# Minibinder substitutions against a DUF1259 domain-containing protein

The target is a DUF1259 domain-containing protein from Bacillota.

Target sequence: MAREHLKLLGLCLQKIAGRPTRSPLVIAALFSFESMDSRGRTLNLGETVILQREINPFISALRERNIEVTALHNHWLFDKPRLFYIHFFSIEDPLSFARKVAEAFQVLKY

Starting binder: QSAFPFKKGVSGMMFHKDKDGNTYALLSYEDDSFVFLRLDKKTKKSTEEPLNEKEARAKYEKYFQ

The two are predicted to dock like this:
């Protein structure tokens, strides 16, 4: 199930081709949980929009918590707005993953 | 380690970060139970509150709209 986080304040004011956007294709954080094993650990996938200067601190926060970064890319060929999308995952208890994500997101300025 | 949430599938999570940097998550479980996670940026204090569907709807309206 996809989930939009309401802001990063700067990101909720983004425009694509001059048009304001709140689309989850642009400004969302998305999470899924599946394939639970007998110990209650799930395949936990996450993706979020991120600004270039936030990438390294966010990676560090995830890695300190043993969450693996699996992809980092843009969705757009244009540079205004300049947005990146980072993907991460773990296999662990889903509540543990949620706590770690909540902590890692606190290093983001927006 | 809790046996109840440990043995149930999670159907989704909603996530929110407010302008002060506090982070919130609402985990939905397959049996229509929920956990509301709250992490205060200043104090680093976290809470995890089990909720029924009515309580989860109230949190959704307050923190995720």
């Amino acid at each position: 199930m996809a989930r939009e986080h309401l802001k990063l304040l700067g990101l909720c004011l983004q425009k694509i081709a001059g048009r304001p956007t709140r689309s989850p294709l642009v400004i969302a954080a998305l999470f899924s949980f599946e394939s639970m094993d007998s110990r209650g650990r799930t395949l936990n996938l996450g993706e979020t929009v991120i600004l270039q200067r936030e990438i390294n601190p966010f990676i560090s926060a995830l890695r300190e918590r043993n969450i693996e970064v699996t992809a980092l890319h843009n969705h757009w060929l244009f540079d205004k707005p300049r947005l990146f999308y980072i993907h991460f995952f773990s296999i662990e208890d889903p509540l543990s993953f949620a706590r770690k994500v909540a902590e890692a997101f606190q290093v983001l300025k927006y | 380690q809790s046996a109840f949430p440990f043995k149930k599938g999670v159907s989704g999570m909603m996530f929110h970060k407010d302008k002060d940097g506090n982070t919130y998550a609402l985990l939905s479980y397959e049996d229509d139970s929920f956990v509301f996670l709250r992490l205060d940026k200043k104090t680093k204090k976290s809470t995890e509150e089990p909720l029924n569907e009515k309580e989860a709807r109230a949190k959704y309206e307050k923190y995720f709209q």

All structures and binding outcomes here are computed predictions, and none comes from an experiment.

## Variant 1

With binder Ser11 to Trp and Phe15 to Ser, the modelled interface deteriorates sharply. In the starting design, Ser11 only grazes the target, while Phe15, on the first strand, rests against target Phe31, Val101, Ala102 and Phe105. The variant has no reliable placement. Stripping the ring from this hydrophobic patch is the likelier cause, although the substitutions are not tested separately.

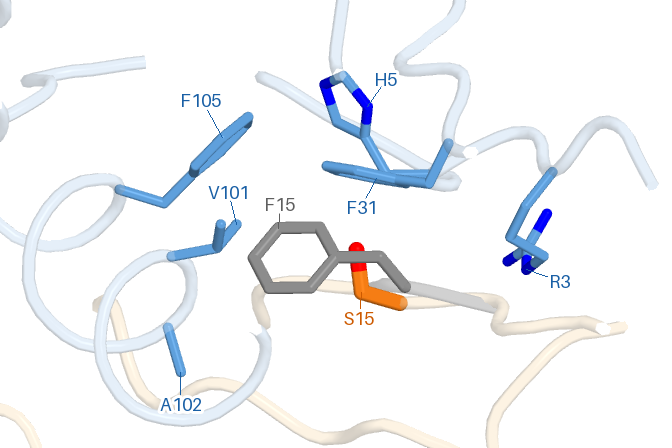
Phe15 to Ser, overlaid on the earlier pose near target Phe31, Val101 and Phe105, with the old side chain gray, the new one orange and the target's residues blue. These views use one predicted model apiece and draw its polar contacts as dashes; some don't hold up in repeat predictions, and the text doesn't count them.

## Variant 2

Binder Met13 to Gln and Leu27 to Lys make the modelled interface deteriorate severely. Met13 originally lies against target Phe31, Phe33 and Ala98, and Leu27, on the second strand, against target Leu95 and Ala98. No dependable binding mode remains. Both substitutions bring polar groups to a nonpolar surface, so either could be responsible.

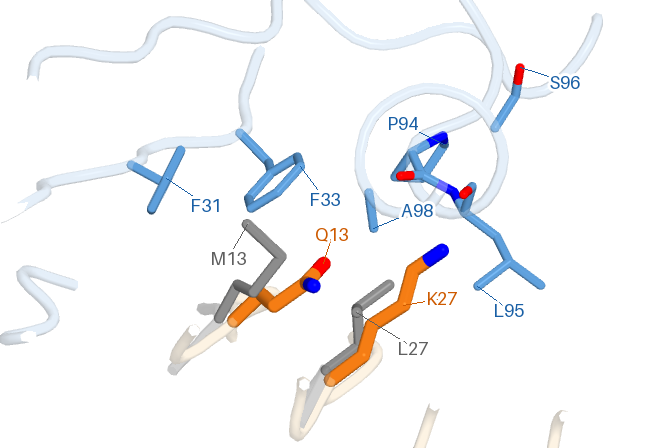
Met13 to Gln and Leu27 to Lys, overlaid on the earlier pose beside target Phe31, Phe33, Leu95 and Ala98.

## Variant 3

Changing only binder Thr23 to Lys causes a large deterioration of the modelled interface. From the second strand, the threonine nestles against target Ala102 and Gln106, hydrogen bonding to Gln106 and to the Ala102 backbone. With lysine, the binder cannot be placed with confidence. A long, charged side chain probably cannot reproduce that close fit.

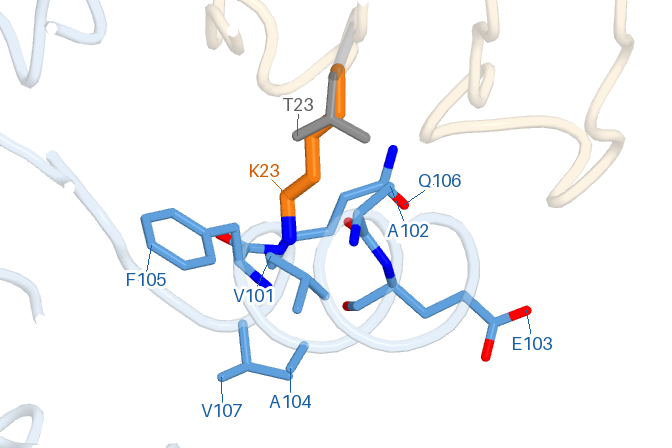
Thr23 to Lys, overlaid on the earlier pose by target Ala102, Phe105 and Gln106.

## Variant 4

Binder Leu27 to Tyr is the sole substitution, and the modelled interface deteriorates greatly. Leucine's contacts with target Leu95 and Ala98 give way to an uncertain pose. Tyrosine's rigid ring and hydroxyl may be too bulky or too polar for this end of the target helix.

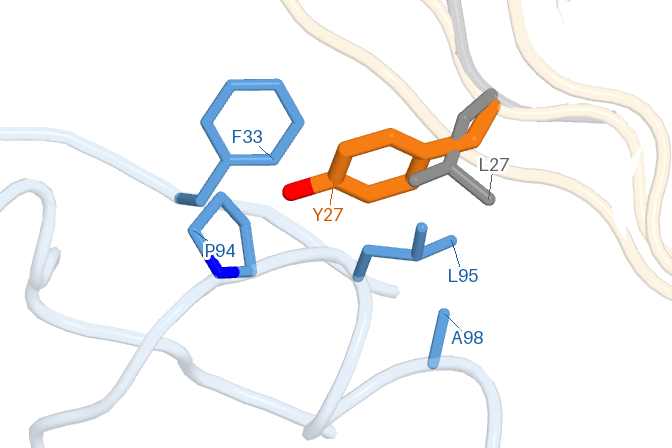
Leu27 to Tyr beside target Phe33, Pro94, Leu95 and Ala98.

## Variant 5

After binder His16 to Gln and Lys17 to Arg, the modelled interface deteriorates. Histidine only brushes target His5 and Lys7, whereas glutamine leans on Lys7 and hydrogen bonds to its backbone. Binder Lys17 bonds to the backbones of target Phe105 and Leu108, but arginine keeps only the Leu108 bond. Binder Thr23 also loses its bond to target Ala102. The losses along the helix appear to outweigh the gains.

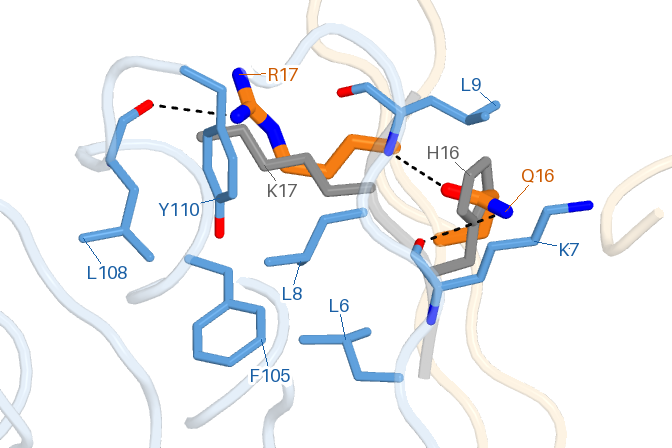
His16 to Gln and Lys17 to Arg near target Lys7, Phe105 and Leu108.

## Variant 6

Pairing binder Met13 to Trp with Thr23 to Asn makes the modelled interface deteriorate substantially. Tryptophan keeps methionine's partners and adds target Phe97 and Val101. Asparagine still touches target Ala102 but lacks threonine's hydrogen bonds. The binder shifts, its Val10 leaves target Phe33 and Pro94, and its Leu39 backbone releases target Gln106. The larger ring may gain its contacts at the expense of the overall fit, though asparagine could equally be at fault.

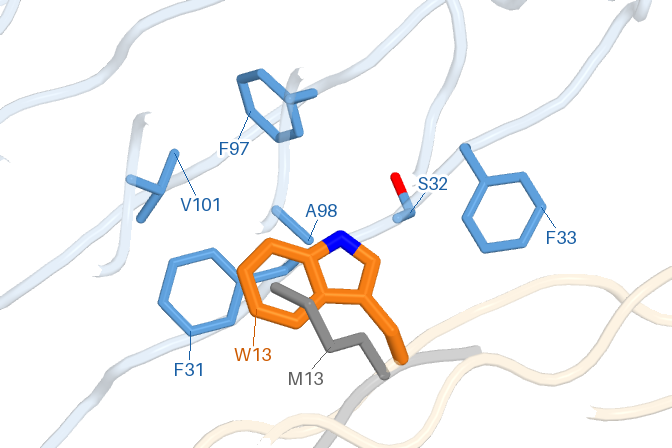
Met13 to Trp among target Phe31, Phe33, Phe97 and Val101.

## Variant 7

With binder His16 to Phe and Ser28 to Lys, the modelled interface improves. Histidine's faint contact with target His5 and Lys7 disappears, and neither new side chain touches the target consistently. Elsewhere, binder Lys44 gains a hydrogen bond to target Gln106, but contacts at the substituted sites do not explain the result. Both substitutions are carried forward in what is now the current lead.

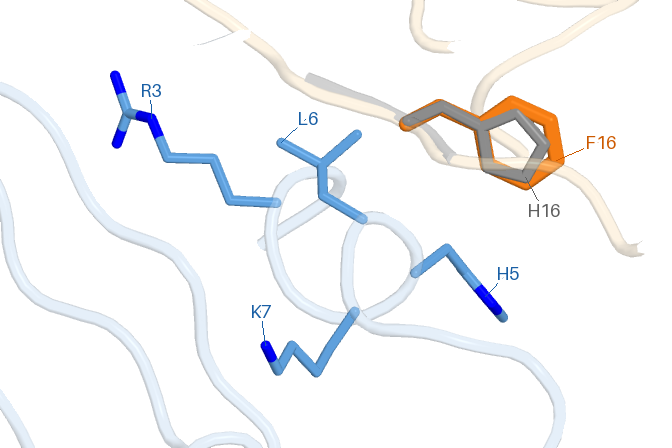
His16 to Phe near target His5, Leu6 and Lys7.

## Variant 8

Binder Phe15 to Met and Leu27 to Ile leave the modelled interface essentially level with the current lead. Methionine covers the same target patch as phenylalanine, suggesting that it needs hydrophobic bulk more than an aromatic ring. Isoleucine keeps target Ala98 but no longer reaches Leu95. Neither substitution is kept.

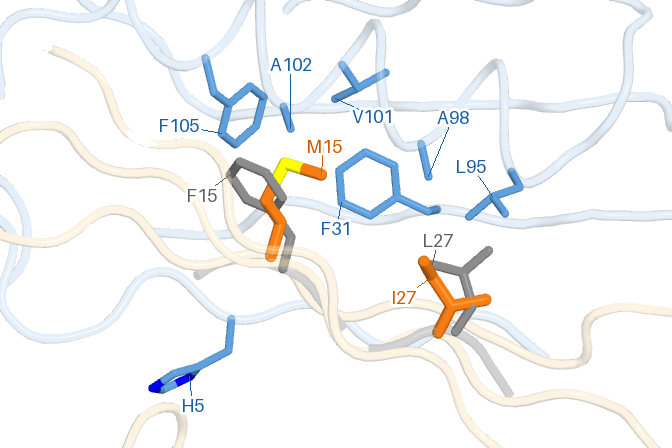
Phe15 to Met and Leu27 to Ile with target Phe31, Leu95, Ala98 and Phe105.

## Variant 9

On changing binder Thr23 to Ile, the modelled interface deteriorates. Isoleucine retains contact with target Ala102 and Gln106 and adds Phe105, but has no hydroxyl to make threonine's hydrogen bonds. Binder Lys44 also lets go of target Gln106. In this pose, the added nonpolar contact seems not to repay the lost bonds.

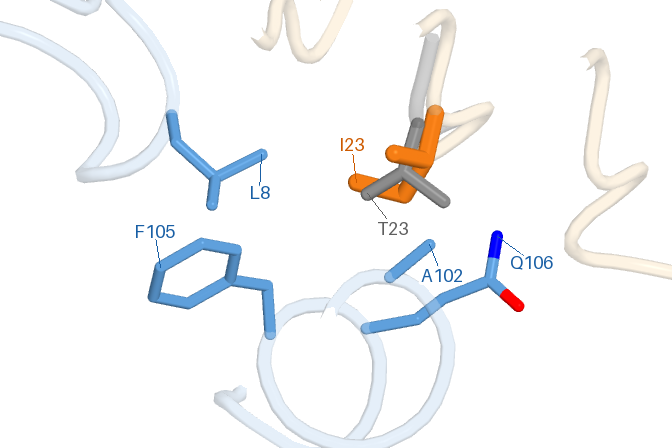
Thr23 to Ile beside target Ala102, Phe105 and Gln106.

## Variant 10

Combining binder Gly12 to Tyr with Phe15 to Ile leaves the modelled interface about the same. Tyrosine, like glycine, only skims target Phe33. Isoleucine holds target Phe31, Val101 and Phe105 but misses Ala102, which again suggests that other sizeable hydrophobic residues can serve here. Binder Leu37 gains target Leu95, while binder Thr23 loses its bond to target Ala102. The current lead stands.

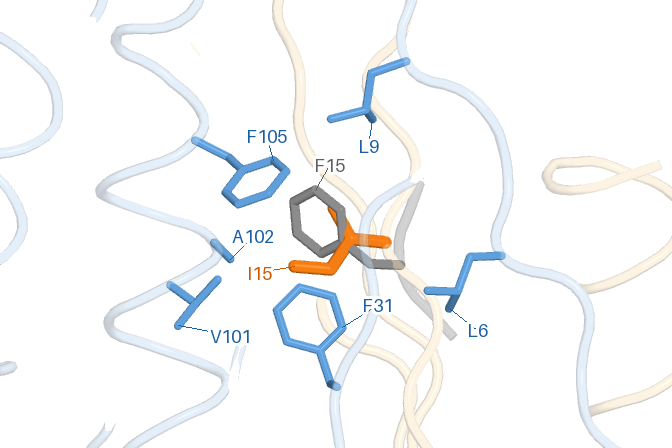
Phe15 to Ile among target Phe31, Val101, Ala102 and Phe105.

## Variant 11

Binder Lys7 to Arg and Leu39 to Tyr bring a steep deterioration of the modelled interface. Loop position 7 stays marginal. Leu39, on the third strand, lies across target Ala102, Glu103 and Gln106, with its backbone bonded to Gln106. Tyrosine loses both that bond and Ala102, and binder Gly21, Thr23 and Lys44 also stop bonding to target Gln106. The bulkier ring plausibly pries this network apart.

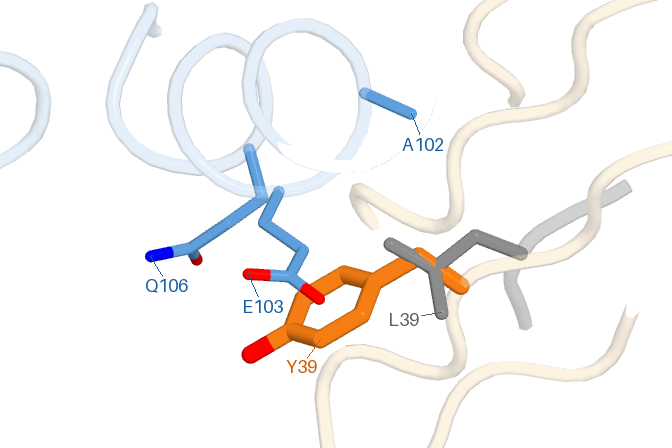
Leu39 to Tyr beside target Ala102, Glu103 and Gln106.

## Variant 12

This variant carries binder Phe6 to Arg and Gly21 to Tyr, and the modelled interface deteriorates. Position 6 has no lasting target contact in either form. Tyrosine preserves the loop's backbone bond to target Gln106 and adds contact with target Lys109. However, binder Leu37 leaves target Ala98 and binder Lys44 loses its bond to target Gln106. The contacts do not single out either substitution.

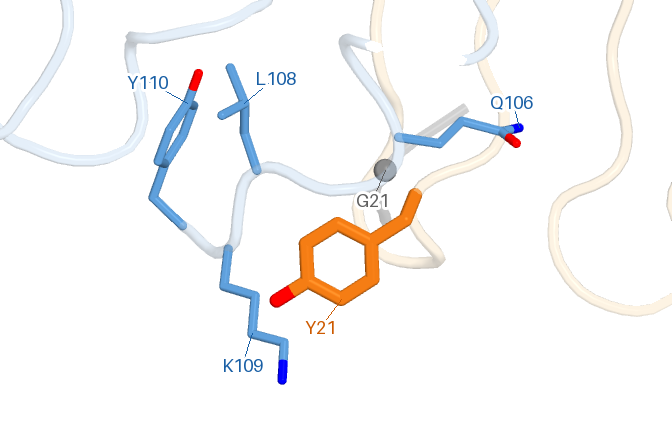
Gly21 to Tyr near target Gln106, Leu108 and Lys109.

## Variant 13

When binder Asp18 to Lys accompanies Thr23 to Ile, the modelled interface improves. Aspartate has no stable partner, whereas lysine lies against target Leu8 and Tyr110 and hydrogen bonds to the Leu108 backbone. Isoleucine again trades threonine's bonds for contact with target Phe105. Since it is unfavorable alone in variant 9, the gain points to lysine, by itself or in combination.

The pose also shifts. Binder Phe16 now occupies the hydrophobic patch previously held by Phe15, as though the first strand has slid along by a residue. Binder Val10 moves from target Phe33 and Pro94 to Met36, and binder Phe6 and Ser11 meet target Ser35 and Glu34, respectively. This variant becomes the current lead, with both substitutions retained.

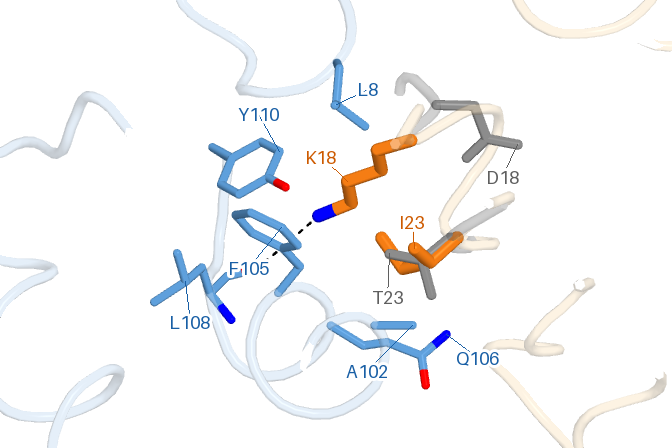
Asp18 to Lys and Thr23 to Ile with target Leu8, Phe105, Gln106, Leu108 and Tyr110.

## Variant 14

With binder Phe16 to Asp and Leu39 to Phe, the modelled interface deteriorates drastically. In the current lead, Phe16 sits among target Leu8, Phe31, Ala98, Val101, Ala102 and Phe105, and binder Leu39 rests on the target helix. The variant finds no convincing pose. Burying a carboxylate in that patch should be costly, and a ring at position 39, also present in variant 11, may add to the harm.

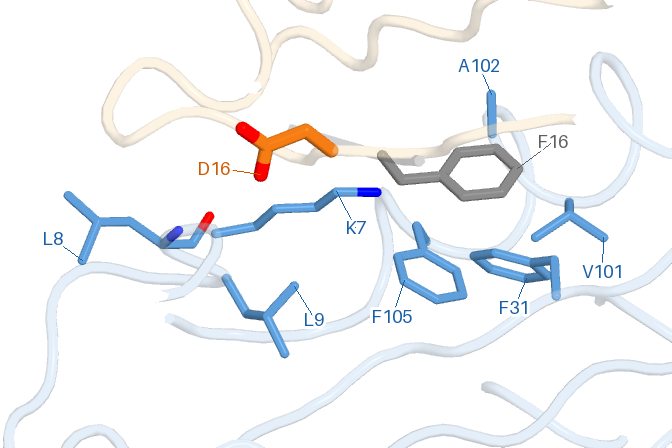
Phe16 to Asp among target Leu8, Phe31, Val101 and Phe105.

## Variant 15

Binder Ile23 to Arg and Tyr60 to Val cause the modelled interface to deteriorate. Arginine bonds to the backbone of target Phe105 but gives up Ala102, and the backbones of binder Gly21 and Leu39 lose their bonds to target Gln106. On the binder's helix, valine replaces a hydrogen bond to target Glu4 with contact to target Met1. Either set of losses could account for the decline.

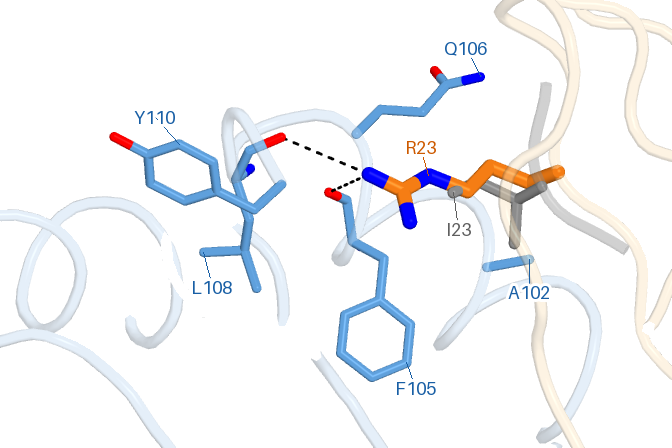
Ile23 to Arg near target Ala102, Phe105 and Gln106.

## Variant 16

Following binder Asn22 to Tyr and Leu27 to Met, the modelled interface deteriorates. Position 22 loses its glancing contact with target Gln106. Methionine keeps leucine's partners, now target Phe33, Pro94 and Leu95, and reaches Ala98, which binder Leu37 vacates. The backbones of binder Gly21 and Leu39 again release target Gln106, which probably matters more than methionine's added reach.

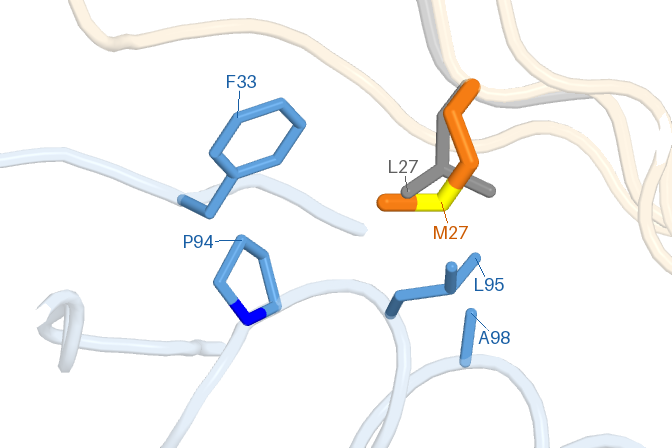
Leu27 to Met beside target Phe33, Pro94, Leu95 and Ala98.

## Variant 17

Introducing binder Phe16 to Glu and Lys18 to Asp makes the modelled interface deteriorate heavily. Glutamate abandons the hydrophobic patch for target Lys7, and aspartate keeps none of lysine's contacts with target Leu8, Leu108 and Tyr110. The binder moves, with its Val10 returning to target Phe33. Acidic side chains seem unsuited to both sites, being neither easily buried nor able to donate a hydrogen bond to a backbone carbonyl.

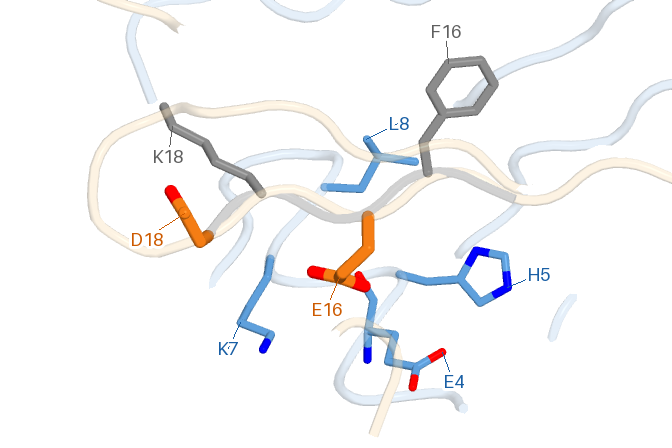
Phe16 to Glu and Lys18 to Asp near target Lys7 and Leu8, with the old binder overlaid on the new pose.

## Variant 18

With binder Ile23 to Phe alone, the modelled interface deteriorates. The ring keeps target Phe105 and Gln106 and reaches Leu8, but loses Ala102. As with arginine, the backbone bonds from binder Gly21 and Leu39 to target Gln106 disappear. A large residue here probably holds the sheet too far from the target helix.

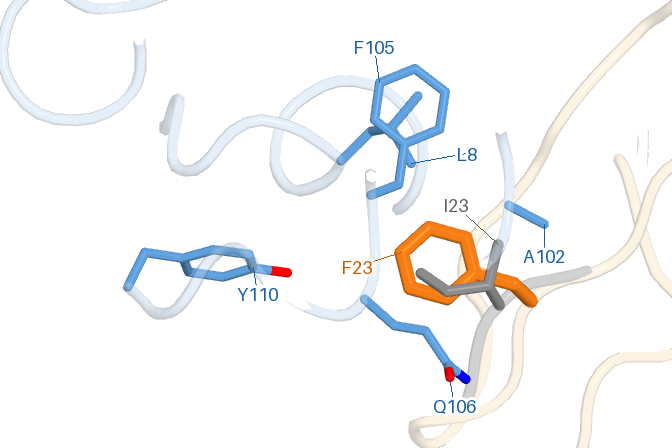
Ile23 to Phe among target Leu8, Ala102, Phe105 and Gln106.

## Variant 19

Binder Val10 to Gly is the only change, and the modelled interface improves. Valine rests on target Met36, whereas glycine lightly touches target Phe33 through Met36, along with Thr42. These faint contacts hardly explain the gain. Removing the branched side chain may let the loop settle more comfortably beside the target's strand. The substitution is kept.

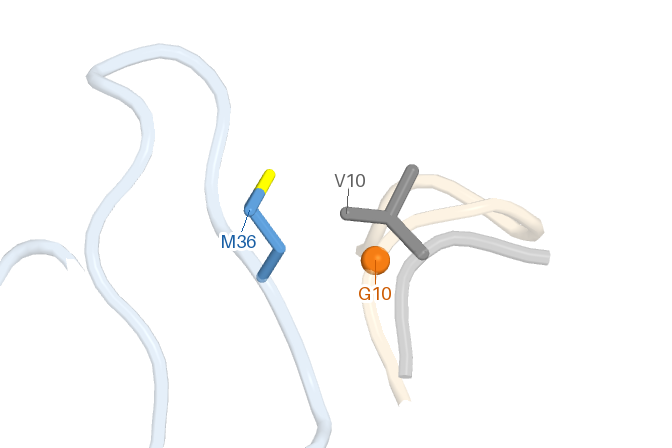
Val10 to Gly beside target Met36.

## The final design and what the target wants

Variant 19 is the best design overall, with a confidently modelled interface predicted to be far better than the starting one. It carries Val10 to Gly, His16 to Phe, Asp18 to Lys, Thr23 to Ile and Ser28 to Lys.

Final binder: QSAFPFKKGGSGMMFFKKKDGNIYALLKYEDDSFVFLRLDKKTKKSTEEPLNEKEARAKYEKYFQ

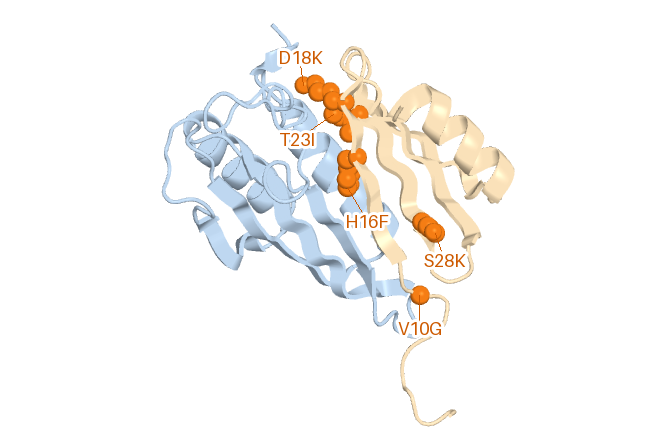
The final complex, with the target pale blue, the binder pale orange and the side chains that differ from the start as orange spheres.

The predictions favor a binder sheet that pairs with the target's strand and lays a hydrophobic face over the adjacent helix. Binder Lys7, Gly12 and Met14 bond backbone to backbone with target Met36, Phe33 and Phe31, respectively, and glycine is preferred to valine at loop position 10. The target patch of Phe31, Val101, Ala102 and Phe105 calls for a sizeable nonpolar side chain, supplied here by binder Phe16, while binder Met14 covers target Phe33, Pro94, Phe97 and Ala98.

Along the helix, the models favor moderately sized aliphatic residues: binder Ile23, Leu27, Leu37 and Leu39, with threonine preferred at 23 in the original pose. Polar contacts line the edges. Binder Lys18 reaches the backbone of target Leu108, the binder's Gly21 backbone bonds to target Gln106, and binder Glu48, which is never varied, forms a salt bridge with target Arg99.

The predictions disfavor polar or acidic residues facing the hydrophobic patch, aromatic rings at binder positions 23, 27 and probably 39, long charged side chains at 23, and added contacts that come at the cost of the backbone bonds to target Gln106.